Designing an antibody against an HNH motif protein

A tryptophan sits on a loop of this target, right beside an arginine and just past a pair of prolines. Its broad indole ring offers both a surface to lie against and a hydrogen bond donor. The target is an HNH endonuclease signature motif containing protein from Actinomycetes, possibly a single domain of it, and the binder is an antibody Fv. All the structures and binding outcomes here come from computation, and none has been measured.

The target sequence: SVPLDLGRKHRLVKPHQRRALIARDRGCAFPSCHLPPRWTDAHHVIHWKDGGPTDLHNLVLLCRRHHRVIHHSHWDIRMINGLPHFLPPSWLDHTRTPRRNTLHTQHL

The starting antibody: VH: EVQLVESGGGLVQPGGSLRLSCAASGFDIFDYNMHWVRQAPGKGLEWVASILPYFGSTYYADSVKGRFTISADTSKNTAYLQMNSLRAEDTAVYYCAREEPPKGLDYWGQGTLVTVSS VL: DIQMTQSPSSLSASVGDRVTITCRASQSISSYLAWYQQKPGKAPKLLIYSASSLQSGVPSRFSGSRSGTDFTLTISSLQPEDFATYYCQQNYITPGTFGQGTKVEIK

Predicted complex (target, then binder):
């Protein structure tokens, strides 16, 4: 498991990691979200308390709204070919087809 | 109904400390990003510090890093700026501002003057 | 950090004039730029966000536009209450840097 750290999981994401996440995600990674990196923070796909590493393949940028959605819903995050994808709950999409945010490339 | 009221400014000697407060009403600061922006006499706007209470994240301008600490007490709906090791170049009017994405800084307080002089 | 270069630093104009202020970002910020108006002794006031969206309560004579990394604030017919200093700010990444300001003075 990961080393203990009393309330420091957000401070474990290093500046160079955040810069890399910004280059990859360009903002909130949740499908159809337009918010730029300014209004995001890094989220562990496998949560820190569950042994999730602070590594790029386990981190995704989310805004406050979509951070809440992930924490309080049946959306799942899956890294496919190094890119974050979001699987909707089955009541919304029975196939749970992975979805990716493409909005940030459209607004450049 | 949204209102921000700064307090705690004043005259202080170099090397001294001050604590600024930003009392918010009409919204819950937990749900917004809060910022301190300063303006030296006759000069432009300079971002100083930010707090994102939902995430617990804080950010600082290089000019104040290590000397200033931004914090929030959501039970009092108040943001704070603890300013230590003050320098003459910190003399400015200090504004607190709320940020509602994607709008930027949509509400500002009236500002509080900090004067650092020997 | 992203640098915001604002021009001109000051200008003189008459009531009724069309006024244009430009802000250039040192790198792409998409459309995440805000414009603020500040009168002497007062706090800044948000005018435009997301490059071209008008904040509630702001007169329609104010407009914003983007071309690449160049952003423009336009006042179509200057009014007496528009004599102020104007600032741009990028809202793409932290730190949200400001331009140096443009003072609009009565001619």
């Amino acid at each position: 498991s990961v080393p203990l750290d009393l309330g420091r999981k957000h401070r474990l994401v290093k500046p160079h990691q955040r810069r890399a996440l910004i280059a990859r995600d360009r903002g909130c990674a949740f499908p159809s979200c337009h918010l730029p990196p300014r209004w995001t923070d890094a989220h562990h796909v496998i949560h820190w308390k569950d042994g999730g590493p602070t590594d790029l393949h386990n981190l995704v940028l989310l805004c406050r709204r979509h951070h809440r959605v992930i924490h309080h819903s049946h959306w799942d995050i899956r890294m496919i070919n190094g890119l974050p994808h979001f699987l909707p709950p089955s009541w919304l999409d029975h196939t749970r087809t992975p979805r990716r945010n493409t909005l940030h490339t459209q607004h450049l | 109904e949204v209102q921000l009221v700064e307090s705690g400014g004043g005259l202080v000697q170099p090397g001294g400390s001050l604590r600024l407060s930003c009392a918010a009403s009409g919204f819950d600061i937990f749900d917004y990003n809060m910022h301190w922006v300063r303006q030296a006499p006759g000069k432009g706007l300079e971002w100083v510090a930010s707090i994102l209470p939902y995430f617990g994240s804080t950010y600082y301008a290089d000019s104040v890093k290590g000397r200033f600490t931004i914090s929030a007490d959501t039970s009092k709906n108040t943001a704070y700026l603890q300013m230590n090791s003050l320098r003459a170049e910190d003399t400015a009017v200090y504004y607190c501002a709320r940020e509602e994405p994607p709008k930027g800084l949509d509400y500002w307080g009236q500002g509080t003057l900090v004067t650092v002089s020997s | 950090d992203i640098q915001m270069t604002q021009s001109p630093s000051s200008l003189s104009a008459s009531v009724g004039d069309r006024v244009t202020i430009t802000c250039r970002a040192s790198q792409s910020i998409s459309s995440y730029l805000a414009w603020y108006q500040q009168k002497p002794g007062k706090a800044p006031k948000l005018l435009i966000y997301s490059a071209s969206s008008l904040q509630s309560g702001v007169p329609s004579r104010f407009s914003g536009s983007r071309s690449g990394t160049d952003f423009t604030l336009t006042i179509s017919s200057l009014q007496p209450e528009d004599f102020a200093t104007y600032y741009c700010q990028q809202n793409y990444i932290t730190p949200g840097t400001f331009g140096q300001g443009t003072k609009v003075e009565i001619k």

Numbering runs sequentially along each chain rather than following an antibody scheme. Antibody residues are marked VH or VL, and unmarked residues belong to the target.

The tryptophan is W39. In the starting model, VH E99, VH P101 and VH P102 from CDR-H3 gather around it, along with VL Y32 and VL N91. VH E99 also forms a salt bridge with R38, while VL Y92 lies against P36 and P37. Nearby, the target presents R64, H67 and R68 on a helix and D41 on a strand, and these meet VH D31, VH Y54, VH F55 and VH S57. Each mutant is compared with the parent sequence, meaning the best design so far.

VH G104H, in CDR-H3, is disfavored by the calculation. The glycine only grazes W39, and with histidine there the complex has no reliable predicted pose. Glycine can adopt backbone angles that other residues resist, so it may matter more for the shape of the loop than for any contact.

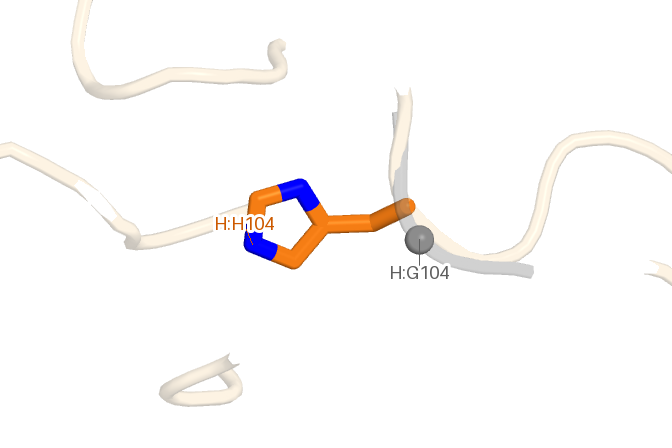
VH G104H, with no target residue near enough to draw; in the close-ups, the old side chain is gray, the new one orange and target residues blue. Each close-up shows one of several predicted models, with close polar atoms joined by dashes; the description keeps to bonds found in a majority of the models.

VL I93E, in CDR-L3, leaves the calculation essentially unchanged. Isoleucine sits at the fringe of P37 and R38, and so does glutamate. An acid near an arginine could form a salt bridge, but none appears, and the parent sequence keeps its isoleucine.

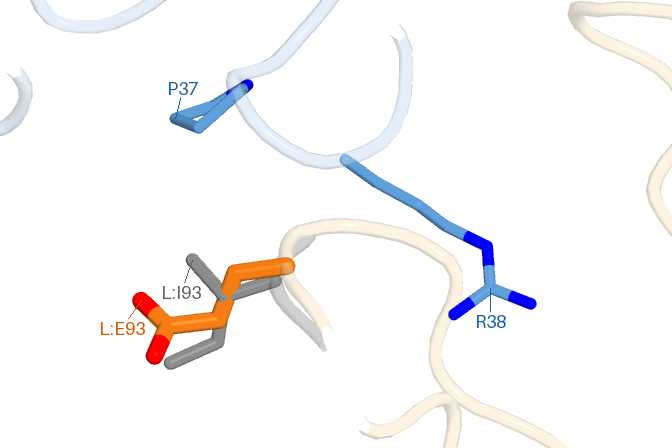
VL I93E beside target P37 and R38.

VH F55L, in CDR-H2, is strongly disfavored. The phenylalanine rests against D41, C63, R64 and H67, spanning strand and helix, whereas the leucine mutant cannot be placed with confidence. Leucine is hydrophobic too, which suggests that this spot needs the breadth and flatness of a ring.

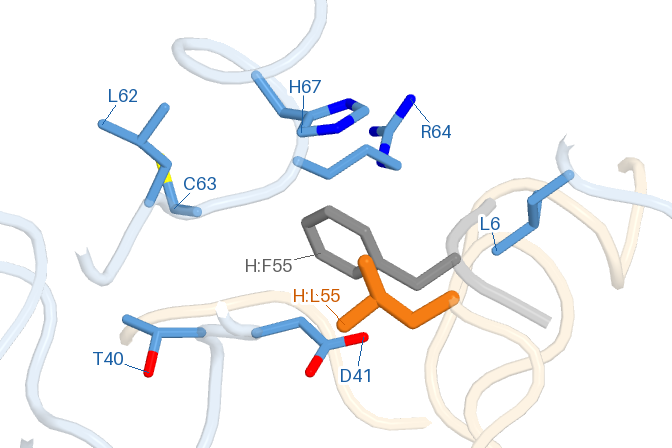
VH F55L among target D41, C63, R64, H67 and their neighbors.

The calculation also strongly disfavors VH F55K. Lysine might in principle pair with D41, but the phenylalanine's packing gives way to an uncertain pose. A thin, flexible chain is probably a poor substitute for the ring, and it brings a positive charge toward R64.

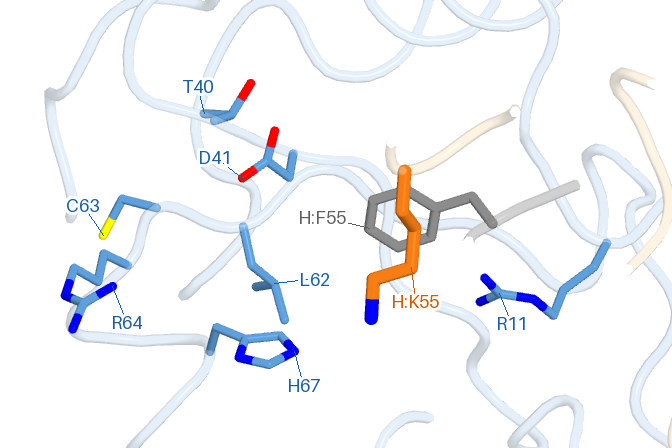
VH F55K with nearby target residues, including D41, C63, R64 and H67.

Next door, VH Y54P is heavily disfavored. The tyrosine lies along R64, H67 and R68 and hydrogen bonds to H67; with proline, no dependable pose emerges. Proline has neither the reach nor the hydroxyl of tyrosine, and it may also distort CDR-H2.

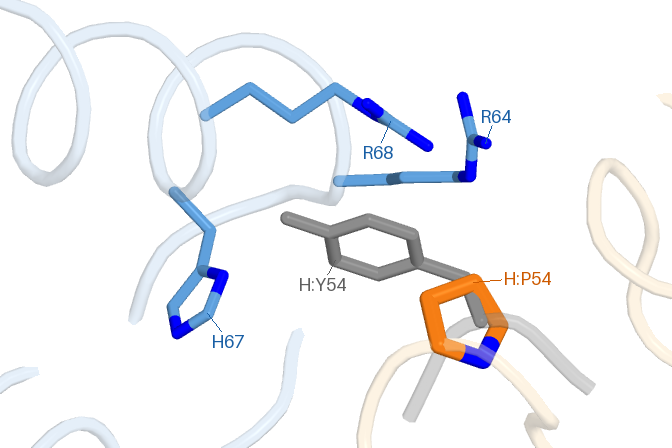
VH Y54P facing target R64, H67 and R68.

VH Y54G is disfavored by a wide margin as well. Removing the side chain takes away the group that lay on the helix, and again the pose is uncertain. Since both a rigid and a flexible replacement fare badly, the simplest inference is that the tyrosine side chain itself is needed.

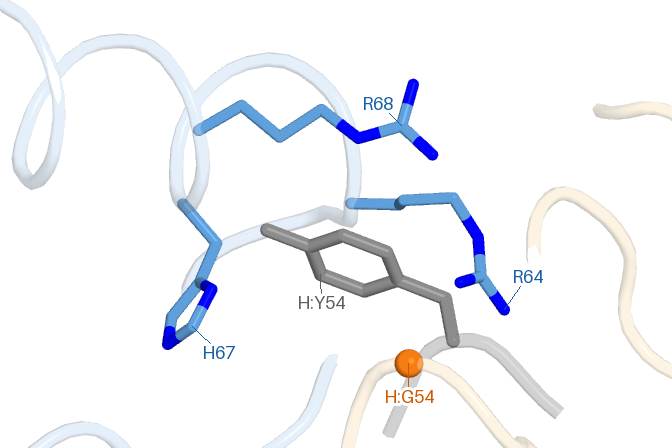
VH Y54G facing target R64, H67 and R68.

With VH S57Y, also in CDR-H2, the result is strongly disfavored. Serine makes a hydrogen bond to D41, while the tyrosine mutant has no convincing placement. Both residues carry a hydroxyl, but tyrosine holds it much farther out, on a ring that may not fit here.

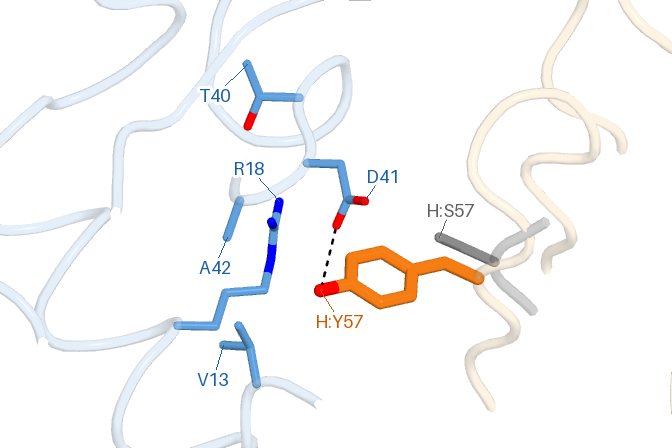
VH S57Y near target T40, D41 and surrounding residues.

VH N33D, in CDR-H1, is favored by the calculation. Asparagine makes only marginal contact with W39, whereas aspartate forms a salt bridge with R64. VH Y54 also gains a hydrogen bond to the backbone of R68. Aspartate is almost the same shape as asparagine, so the likely benefit is a complementary charge with no added bulk. This mutant becomes the parent sequence.

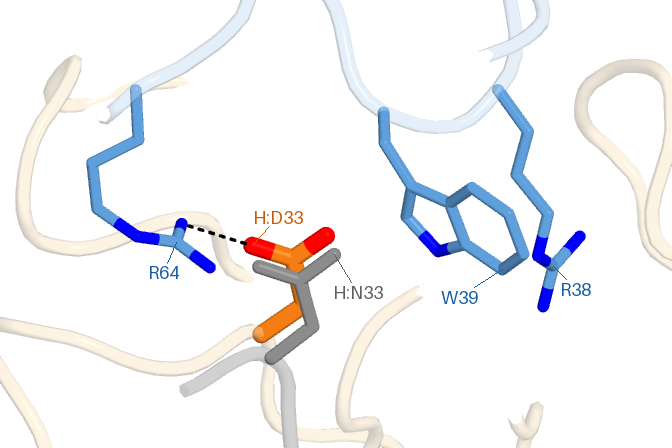
VH N33D with target R38, W39 and R64.

The calculation favors VH E99D, in CDR-H3. The shorter acid keeps the salt bridge to R38 and both the hydrogen bond and the packing with W39, but no longer lies against R38. Instead, VL N91 now packs against that arginine and hydrogen bonds to it, while VH P102 loses its contact with W39. Trimming one methylene may let R38 settle closer to VL. The parent sequence now carries VH N33D/E99D.

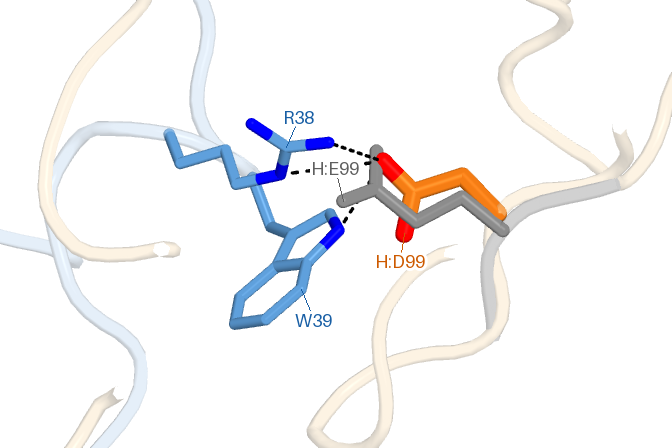
VH E99D with target R38 and W39.

On this new background, VH F55R is disfavored. Arginine does reach D41, packing against it and forming a salt bridge, but it gives up the ring's contacts with C63, R64 and H67. As with leucine and lysine, the loss of broad aromatic packing is the likely cost, and a new ion pair does not appear to repay it.

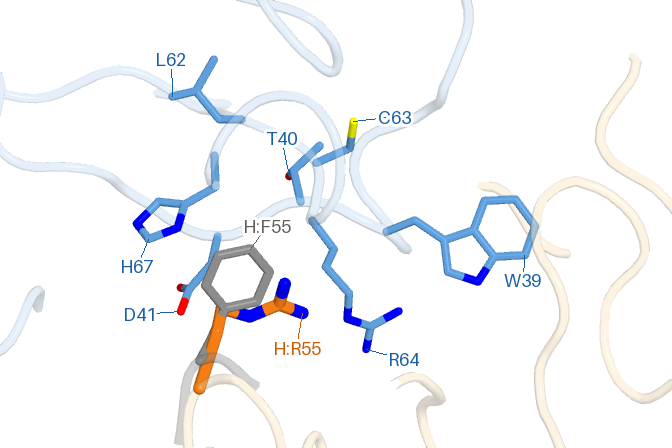
VH F55R among target D41, C63, R64, H67 and adjacent residues.

VL G96F, in CDR-L3, comes out strongly disfavored. Glycine hardly reaches R38, and phenylalanine presses against it. VH F55 picks up T40 and VL N91 gains a backbone hydrogen bond to R38. However, VH P101 loses its contact with L35, VL N91 with W39 and VL Y92 with P36. The ring seems to wedge itself in at the expense of packing along the rest of the target loop.

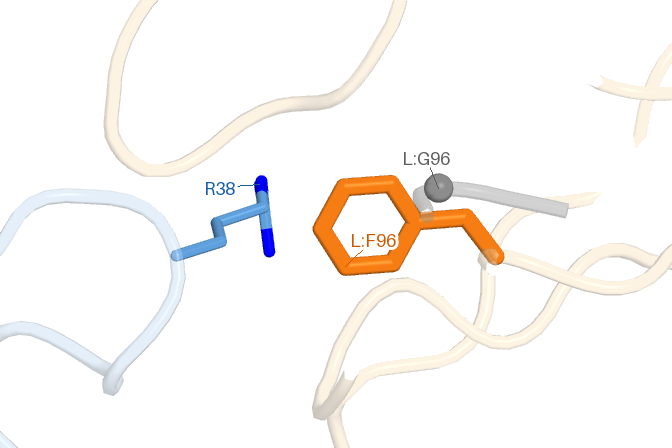
VL G96F next to target R38.

VL G96S is neither favored nor disfavored. Serine adds a hydrogen bond to R38 where glycine had only a glancing contact. A small side chain apparently fits, though the new bond may do little more than replace one with water. Glycine stays in the parent sequence.

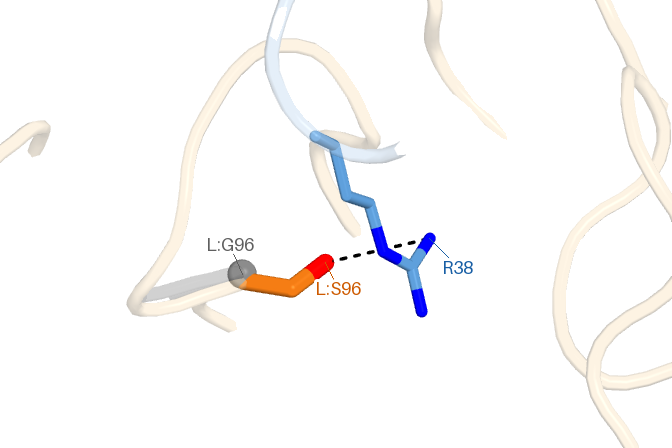
VL G96S next to target R38.

For VL G96K, the calculation is strongly unfavorable. Lysine packs against R38, bringing two positive charges close together, and VL I93 loses a contact it has with I22 in the parent sequence. Repulsion probably contributes, but the uncharged phenylalanine fares badly too, so limited room is the explanation that best fits all three substitutions.

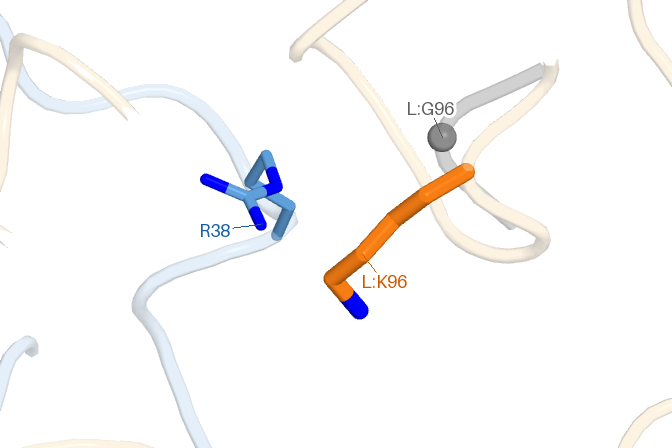
VL G96K next to target R38.

VH L52K, in CDR-H2, is favored. Leucine merely brushes T40, while lysine donates a hydrogen bond to the backbone of R38. The salt bridge between VH D31 and R64, seen in the starting model but absent from the immediate parent, also returns. Adding a positive charge against an arginine-rich site can evidently work, perhaps because this one is directed at a backbone carbonyl. The parent sequence becomes VH N33D/L52K/E99D.

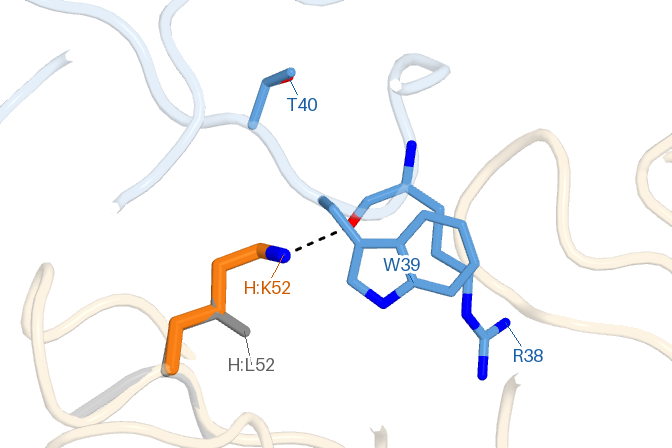
VH L52K with target R38, W39 and T40.

The calculation heavily disfavors VH P101L, in CDR-H3. Leucine packs against L35 and W39 just as proline does, but the salt bridge from VH D31 to R64 disappears. The local contacts do not explain so large a drop. One possibility is that the compact, rigid proline holds CDR-H3 in a shape that suits the target.

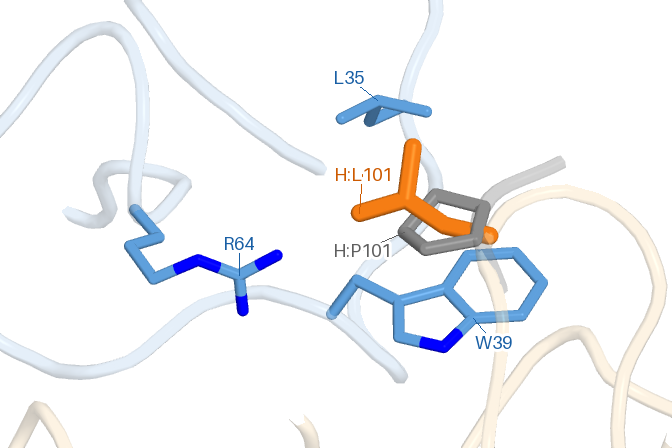
VH P101L with target L35, W39 and R64.

VL S28G, in CDR-L1, makes no appreciable difference to the calculation. Serine and glycine both only skim L108, the last residue of the target sequence. This position appears to be peripheral, and the serine is retained.

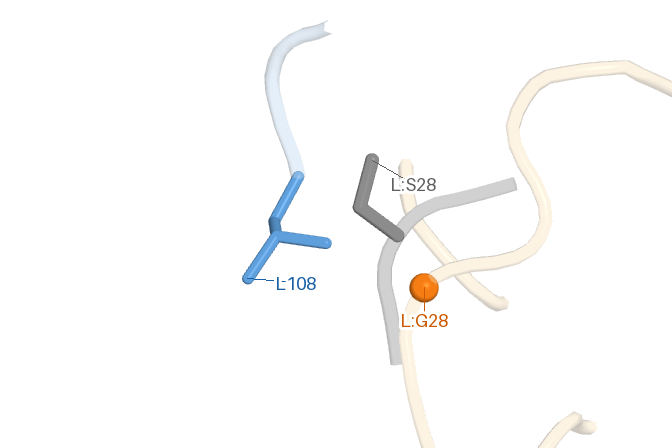
VL S28G near target L108.

VH P101H is disfavored, though less sharply than the leucine mutant. Histidine also keeps the contacts with L35 and W39. Elsewhere, VH Y59 comes to rest against R18 and VL Q90 gains a backbone hydrogen bond to R38, so the contacts alone do not account for the decline. Both replacements keep the same partners and still lose ground, consistent with a role for proline in shaping the loop.

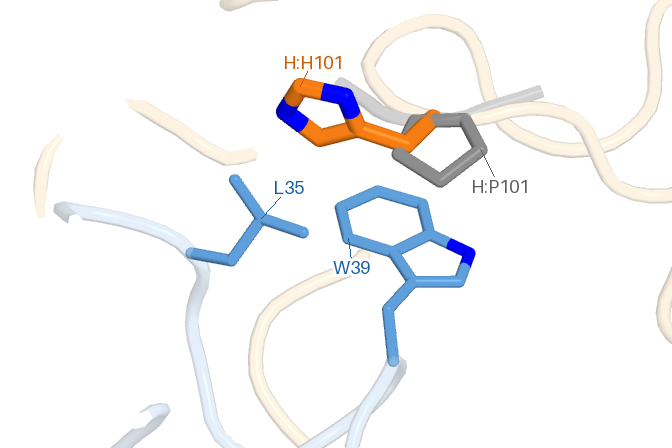
VH P101H with target L35 and W39.

The best design overall is VH N33D/L52K/E99D, with VL unchanged. It is strongly favored over the starting antibody, and its interface is predicted with confidence.

The final sequence: VH: EVQLVESGGGLVQPGGSLRLSCAASGFDIFDYDMHWVRQAPGKGLEWVASIKPYFGSTYYADSVKGRFTISADTSKNTAYLQMNSLRAEDTAVYYCARDEPPKGLDYWGQGTLVTVSS VL: DIQMTQSPSSLSASVGDRVTITCRASQSISSYLAWYQQKPGKAPKLLIYSASSLQSGVPSRFSGSRSGTDFTLTISSLQPEDFATYYCQQNYITPGTFGQGTKVEIK

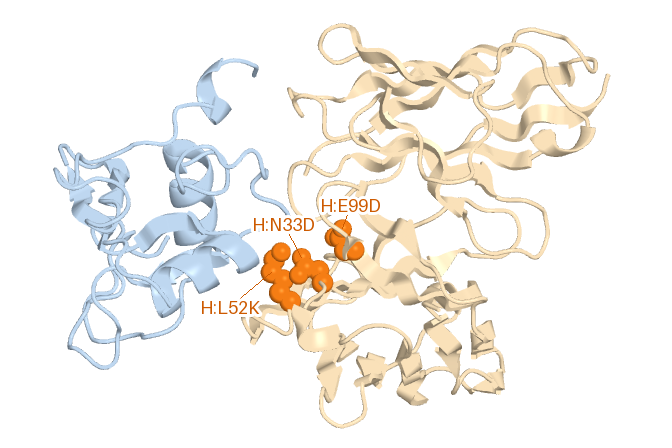
The final complex, with the target in pale blue, the antibody in pale orange and the side chains that differ from the start as orange spheres.

The predictions favor a binder that holds two neighboring patches. On the loop from H34 to W39, R38 takes a salt bridge from a short acid at VH 99, a hydrogen bond from VL N91, and backbone hydrogen bonds from VH K52 and VL Y92. W39 is enclosed by VH D99, VH P101 and VL N91, with the aspartate also supplying a hydrogen bond. The tyrosines at VL 32 and VL 92 cover the target's prolines, and VL Y32 bonds to the backbone of H34.

On the helix and strand, the predictions favor aromatic rings at VH 54 and VH 55, lying across R64 and H67, and a small hydroxyl side chain at VH 57 for D41. Acids suit the approach to R64. VH D31 pairs with it in the final model, and aspartate is favored at VH 33, although the salt bridge it first made is not among the final model's main contacts.

The changes to avoid, by these predictions, are removing either of those CDR-H2 rings, adding bulk at VH 57 or VL 96, placing a positive charge against the side chain of R38, and replacing VH P101 or VH G104. VL 28 and VL 93 tolerate the substitutions tried, without gain. What the calculation favors here is well-placed polar chemistry around R38 and R64, with the existing aromatic and proline packing preserved.